Engineer: The site on this sensory transduction regulator from Deinococcus poses a mixed chemical problem: a binder must satisfy the backbone hydrogen bonds of an exposed strand while covering a sheet of small polar, aromatic and charged side chains. Ours is a 92-residue minibinder.

Target sequence: MKRPLLFATVLSLAVSGGALADHQAENLKPFKTVCITGDFKDQGKENVAVLDELLGQMVLTLDDAGIQVDDHCHTDNGVAGRSQLNVYFNFSTTKSGTAFSAALEGWLQTDGPYTDVTLWRDAYYGTLDAGDGAAAAAEELEFLLEDLIEEWNSVH

Starting binder: NIVFKFDYSGNSPKEIGIEKIGEILEAIIASNGDKKILLEQAERAKKVLSETSDESIKELAKFVIQAIKDNINDVDELAETLLKKISEVVAQ

The predicted pose of the binder on its target:
Amino acid sequence: MKRPLLFATVLSLAVSGGALADHQAENLKPFKTVCITGDFKDQGKENVAVLDELLGQMVLTLDDAGIQVDDHCHTDNGVAGRSQLNVYFNFSTTKSGTAFSAALEGWLQTDGPYTDVTLWRDAYYGTLDAGDGAAAAAEELEFLLEDLIEEWNSVH
Amino acid sequence: NIVFKFDYSGNSPKEIGIEKIGEILEAIIASNGDKKILLEQAERAKKVLSETSDESIKELAKFVIQAIKDNINDVDELAETLLKKISEVVAQ
Repeated sequence: MKRPLLFATVLSLAVSGGALADHQAENLKPFKTVCITGDFKDQGKENVAVLDELLGQMVLTLDDAGIQVDDHCHTDNGVAGRSQLNVYFNFSTTKSGTAFSAALEGWLQTDGPYTDVTLWRDAYYGTLDAGDGAAAAAEELEFLLEDLIEEWNSVH
Repeated sequence: NIVFKFDYSGNSPKEIGIEKIGEILEAIIASNGDKKILLEQAERAKKVLSETSDESIKELAKFVIQAIKDNINDVDELAETLLKKISEVVAQ
């Protein structure tokens, strides 16, 4: 269940990163910019054209919300005091195309002796008709970005 | 169609368990039926079972382990079976 009061309570919690896939807004507070990555696989097949459209949707939506989107993701910089959050969208269906997962994650991306740390995550799971993967990905991405932007704005 | 969202905002043993099971489901859906990946997810579910203090998550993890074994050759049936069971547990 999602409610404004629960959302505010989660914002005040100091939740450990790395092993948690949660969308606590407080974990977003140190970041000033984002970069965009993603994967799209439908019925066992990658589709670069669909992925490019989804990445474009992410850029336009985040930019329209006033969130600065950088032109690439740094891999050596979370420890070095950089303030970039890696925003990753992953959409997959089963080979028949009848079950999907759609996840949006925020990572602290590093190359150093530390592993990448998931700081924010939201996801939808469900069924769909075969062939609807691109449309379903775009729809779920819209909802996931709304959640990310709401939580980003709550701490900036 | 079934569409549901996991609420990852909490830190209770149940919420943590649902998060971990959702990640297992994600990996199963993405596996494209690769049995090595499916068996790895069964091992992740065993770890969830061993670490959780929540009884409904223990039961869910046991269900996931058995569903993978029963459906190792049919990832579409596996995913549908897991979606139905997880949605029931989340709705409790």

Analyst: Every structure and outcome here is computed, not measured. Each variant is compared with the parent, meaning the best design so far.

Engineer: Binder Glu19, in helix 1, only grazes target Ala19 and Asp22. Gain, loss or no change from E19K?

Analyst: No change is predicted, so the parent stays. Lysine finds no lasting contact, which may be why reversing the charge matters little.

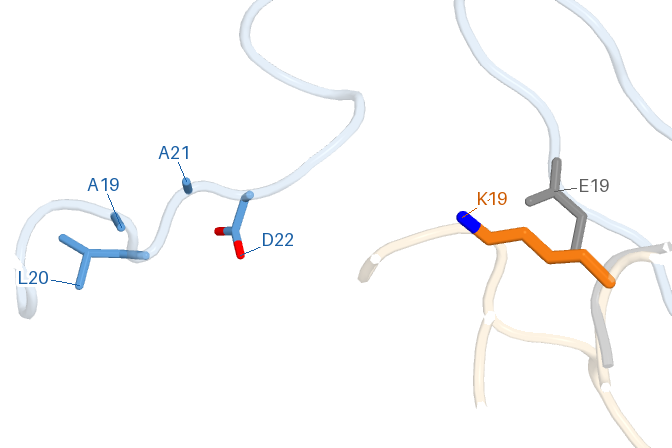
E19K, with the old side chain gray, the new one orange, and target Ala19, Leu20, Ala21 and Asp22 blue. Only one of the repeated predictions is pictured each time, with dashes for its possible hydrogen bonds; the discussion ignores those that don't recur across predictions.

Engineer: Binder Leu83, in helix 4, rests against target Tyr125 and Gly126. Is L83F an upgrade?

Analyst: No, a predicted downgrade. Phenylalanine adds target Ala99 and Thr127 to those contacts, but binder Asp76 loses its hydrogen bond to the target's Ser96 backbone. The larger ring may disturb how the helix sits.

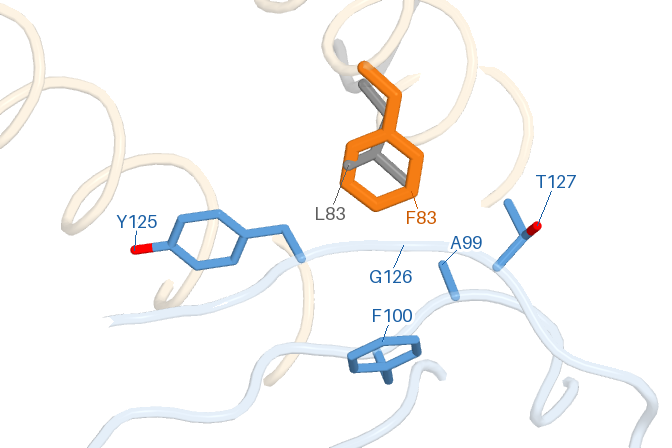
L83F beside target Ala99, Tyr125, Gly126 and Thr127.

Engineer: That Asp76, also in helix 4, hydrogen-bonds to target Thr94 and Ser96. Up, down or flat: binding after D76G?

Analyst: Down, as modelled. Glycine only brushes that loop. Binder Phe4 and Gly22 also lose contacts with target Tyr125, although binder Glu26 gains a hydrogen bond to it. The carboxylate probably anchors the helix to the loop's hydroxyl and backbone groups.

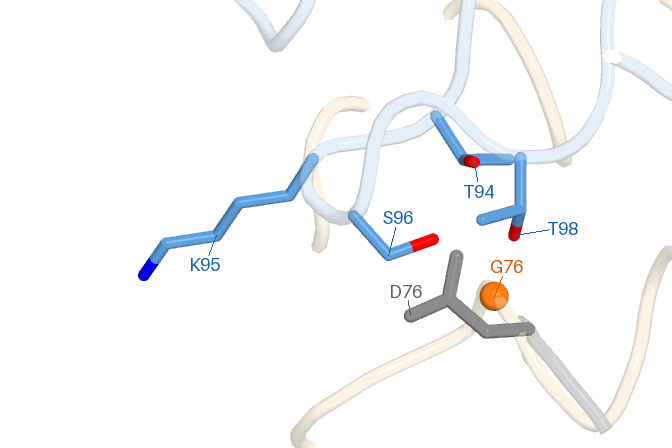
D76G beside target Thr94, Lys95, Ser96 and Thr98.

Engineer: Back to binder Glu19 and its faint contact with target Ala19 and Asp22. Is the E19I variant a weaker or stronger partner?

Analyst: Apparently neither, by prediction. Isoleucine has no stable hold on the target. The bond from binder Glu26 to target Tyr125 appears again, without evident benefit.

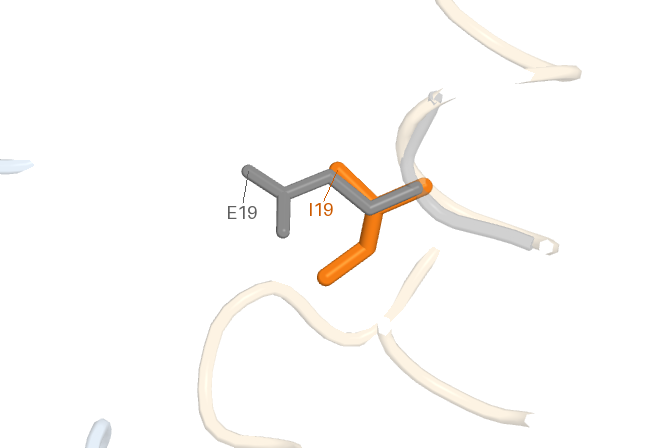
E19I, with the old binder overlaid on the new pose and no target residue near enough to draw.

Engineer: The backbone of binder Gly22, in helix 1, hydrogen-bonds to target Tyr125. Does G22K make this a better binder?

Analyst: No, it is predicted to be worse. Lysine lies against Tyr125 but brings positive charge near target Arg121. The pose shifts: binder Asn32 and Asp76 pick up target Lys95 and Thr98 respectively, while binder Glu26 leaves target Ser101. Repulsion and added bulk are both plausible causes.

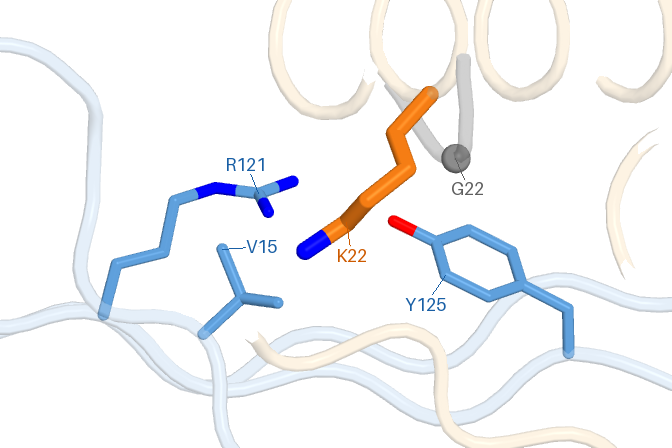
G22K beside target Val15, Arg121 and Tyr125.

Engineer: Binder Leu25, a turn further along, leans on target Tyr125. Does L25F raise, lower or preserve binding?

Analyst: It lowers predicted binding. Phenylalanine still meets Tyr125 but finds no new partner, and binder Ile29 loses target Thr94. The extra volume may nudge the helix out of place.

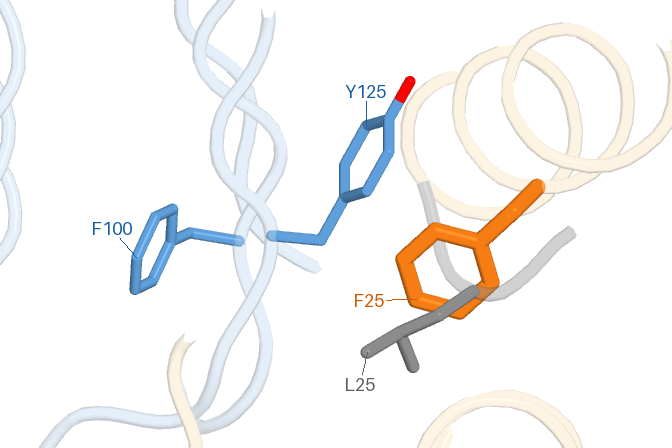
L25F beside target Phe100 and Tyr125.

Engineer: That Ile29, in helix 1, nestles among target Ser92, Thr93, Thr94, Phe100 and Ser101. Gain, loss or no change from I29L?

Analyst: A computed loss. Leucine touches target Ala99, Phe100 and Ser101 but gives up Ser92 through Thr94, and binder Gly22 loses its bond to target Tyr125. The two side chains are the same size, so isoleucine's branching near the backbone likely fits this patch better.

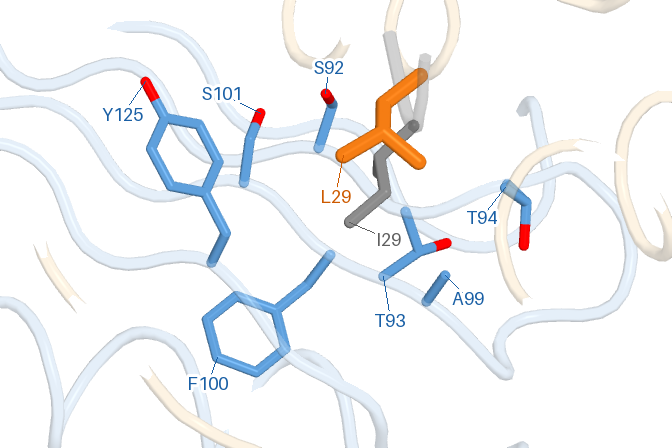
I29L among target Ser92, Thr93, Thr94, Ala99, Phe100 and Ser101.

Engineer: Binder Asp7, in a loop, just reaches target His23. Is D7T an upgrade?

Analyst: No, more of a sidegrade in the predictions. Threonine hydrogen-bonds to target Asp122 and the pose shifts. The new bond may only repay the cost of displacing water.

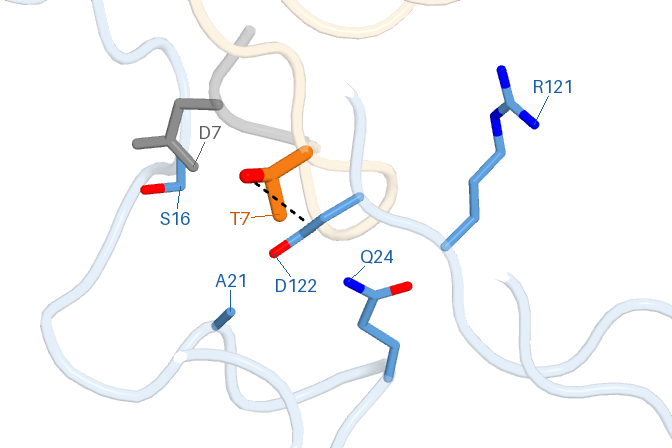
D7T, with the old binder overlaid on the new pose, near target Gln24, Arg121 and Asp122.

Engineer: E19R puts a long cation where binder Glu19 skims target Ala19 and Asp22. Is binding up, down or flat?

Analyst: Flat, as computed. Like lysine and isoleucine, arginine settles on no target residue, suggesting that this position mostly faces solvent. The starting design is still the parent.

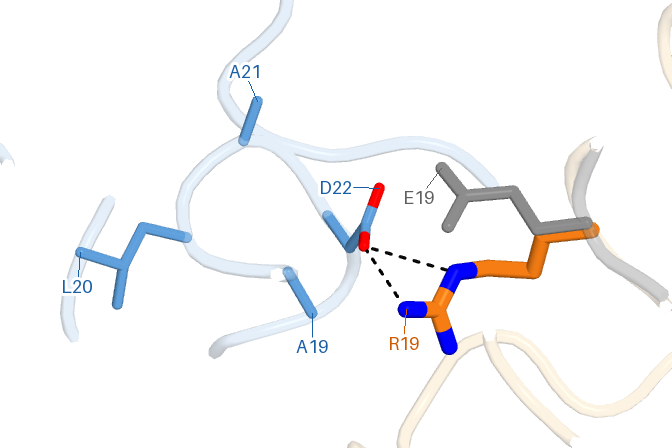
E19R near target Ala19, Leu20, Ala21 and Asp22.

Engineer: Binder Glu23, in helix 1, sits at the fringe of target Arg121 and Tyr125. Is the E23L variant a weaker or stronger partner?

Analyst: Stronger, the predictions suggest, and it becomes the parent. Leucine touches the same pair just as lightly. Binder Glu26 gains its hydrogen bond to target Tyr125, but that also happens with E19I to no advantage, so the contacts don't explain this gain.

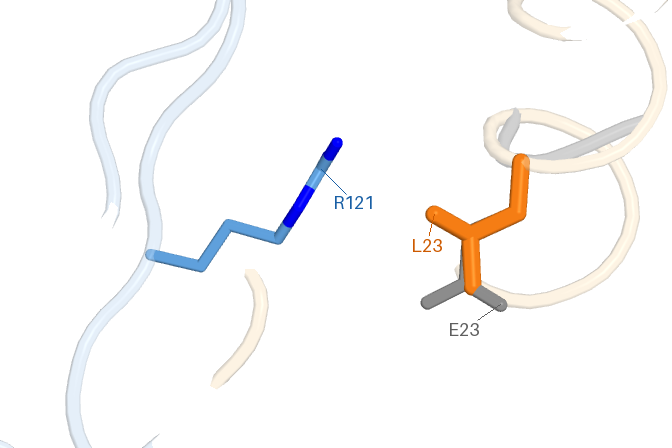
E23L, with the old binder overlaid on the new pose, near target Arg121.

Engineer: In this parent, Glu26 of helix 1 contacts target Ser101, bonds to Tyr125 and forms a salt bridge with Arg121, though it lies near the target's like-charged Glu105. Does E26Y make a better binder?

Analyst: No, a far worse one by prediction. Tyrosine hydrogen-bonds to target Asn90 and rests on Ala103, but the salt bridge and Tyr125 bond are gone. Binder Tyr8 also loses its contacts with target Arg121 and Tyr125. A bulky neutral ring probably dismantles this polar network.

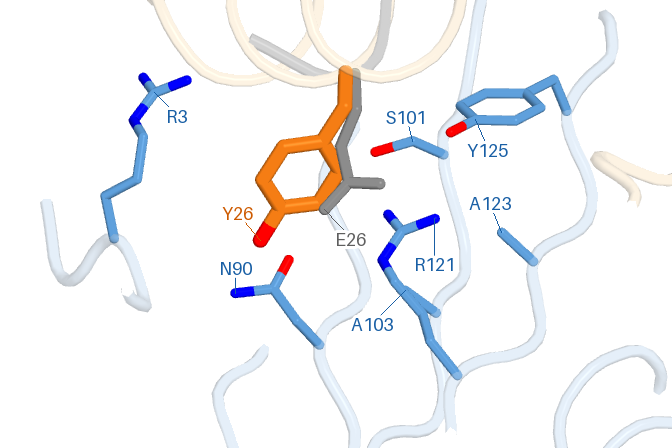
E26Y among target Asn90, Ser101, Ala103, Arg121 and Tyr125.

Engineer: Binder Glu15, early in helix 1, makes glancing contact with target Ser16 and Leu20. Does E15D raise, lower or preserve binding?

Analyst: It preserves modelled binding, and the parent stays. The shorter aspartate has no persistent contact, but there seems to be little to lose here.

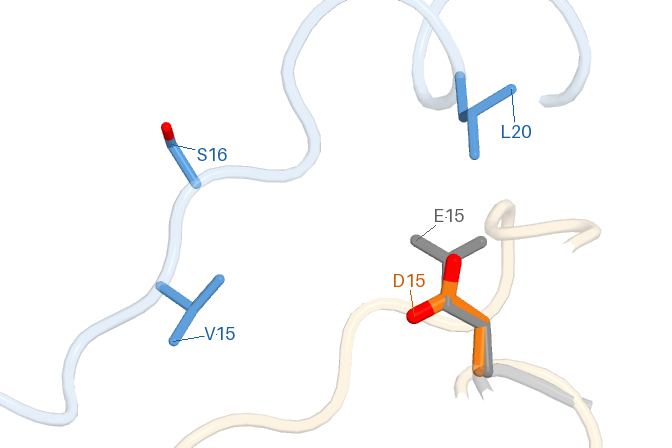
E15D near target Val15, Ser16 and Leu20.

Engineer: E26D shortens the binder glutamate that engages target Ser101, Arg121 and Tyr125. Gain, loss or no change?

Analyst: A predicted loss, though milder than with tyrosine. Aspartate keeps the salt bridge and hydrogen-bonds to Ser101 and Tyr125. Binder Tyr8 trades its bond to target Tyr125 for a backbone bond to target Gln24. Together, the two swaps suggest that both charge and reach matter, and Glu26 stays.

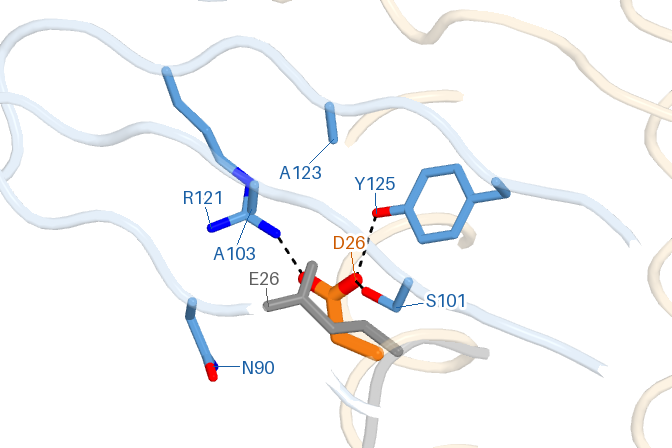
E26D beside target Ser101, Arg121 and Tyr125.

Engineer: Binder Glu80, in helix 4, hydrogen-bonds to target Thr98. Is E80Q an upgrade?

Analyst: Yes, a computed upgrade, carried forward with E23L. Glutamine still bonds to Thr98, while binder Asp76 exchanges one bond to target Ser96 for bonds to the backbone of Gly97 and Thr98. A neutral amide may be cheaper to bury against this loop than a second carboxylate.

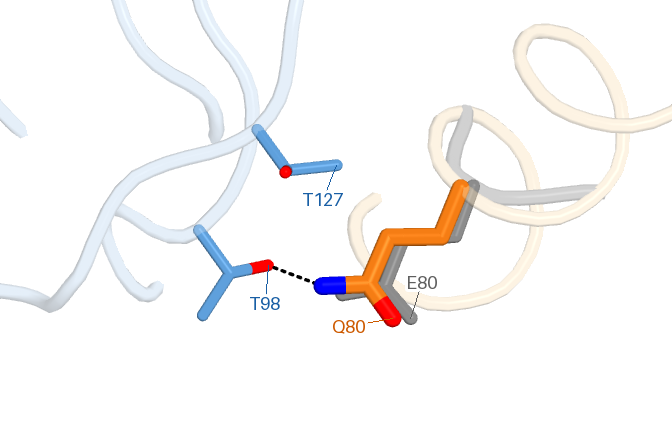
E80Q beside target Thr98 and Thr127.

Engineer: Binder Phe6, in strand 1, pairs backbones with target Ala123 and leans on Tyr125. Up, down or flat: binding after F6I?

Analyst: Up, by prediction, and the swap is kept. Isoleucine retains both contacts. Binder Leu23 now settles against target Arg121, and binder Leu83 reaches target Ala99. Binder Asp76 regains its bond to target Ser96, releasing Gly97 and Thr98. A smaller, strand-favoring side chain may let the helices sit closer.

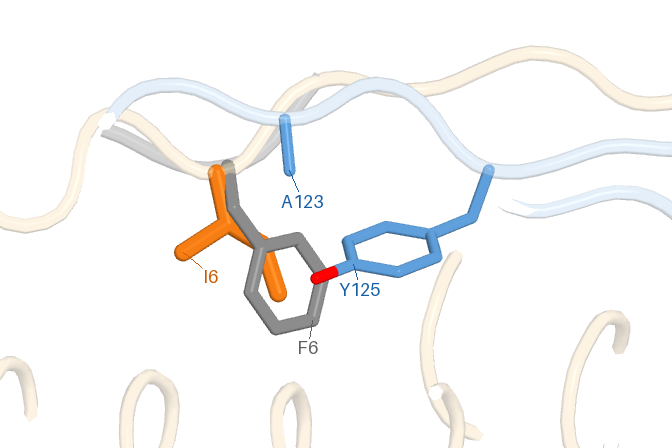
F6I beside target Ala123 and Tyr125.

Engineer: Which design is best overall?

Analyst: F6I+E23L+E80Q, which is predicted to bind far better than the start, with a confidently modelled interface.

Its sequence: NIVFKIDYSGNSPKEIGIEKIGLILEAIIASNGDKKILLEQAERAKKVLSETSDESIKELAKFVIQAIKDNINDVDELAQTLLKKISEVVAQ

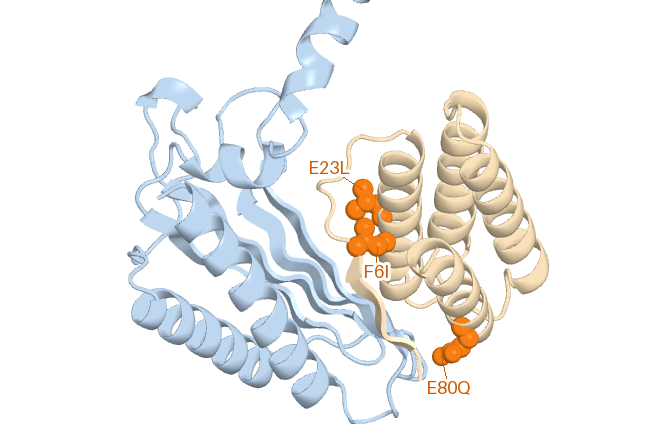
The whole final complex, with the target pale blue, the binder pale orange and the side chains of F6I+E23L+E80Q as orange spheres.

Engineer: What does this target want from a binder?

Analyst: The predictions favor a strand whose Ile2, Phe4 and Ile6 pair backbones with target Thr127, Tyr125 and Ala123, while binder Lys5 forms salt bridges with target Asp122 and Asp147. Around target Tyr125, they prefer aliphatic side chains to phenylalanine at binder positions 6, 25 and 83. They also favor the binder's small Gly22, nonpolar Leu23 and beta-branched Ile29.

The preferred polar anchors are binder Glu26, reaching target Arg121 and Tyr125, and binder Asp76 with neutral Gln80, holding the target loop from Thr94 to Thr98. The swaps at binder positions 7, 15 and 19 make little difference. The predictions argue against crowding the sheet with more rings, placing lysine beside target Arg121, or shortening either acidic anchor.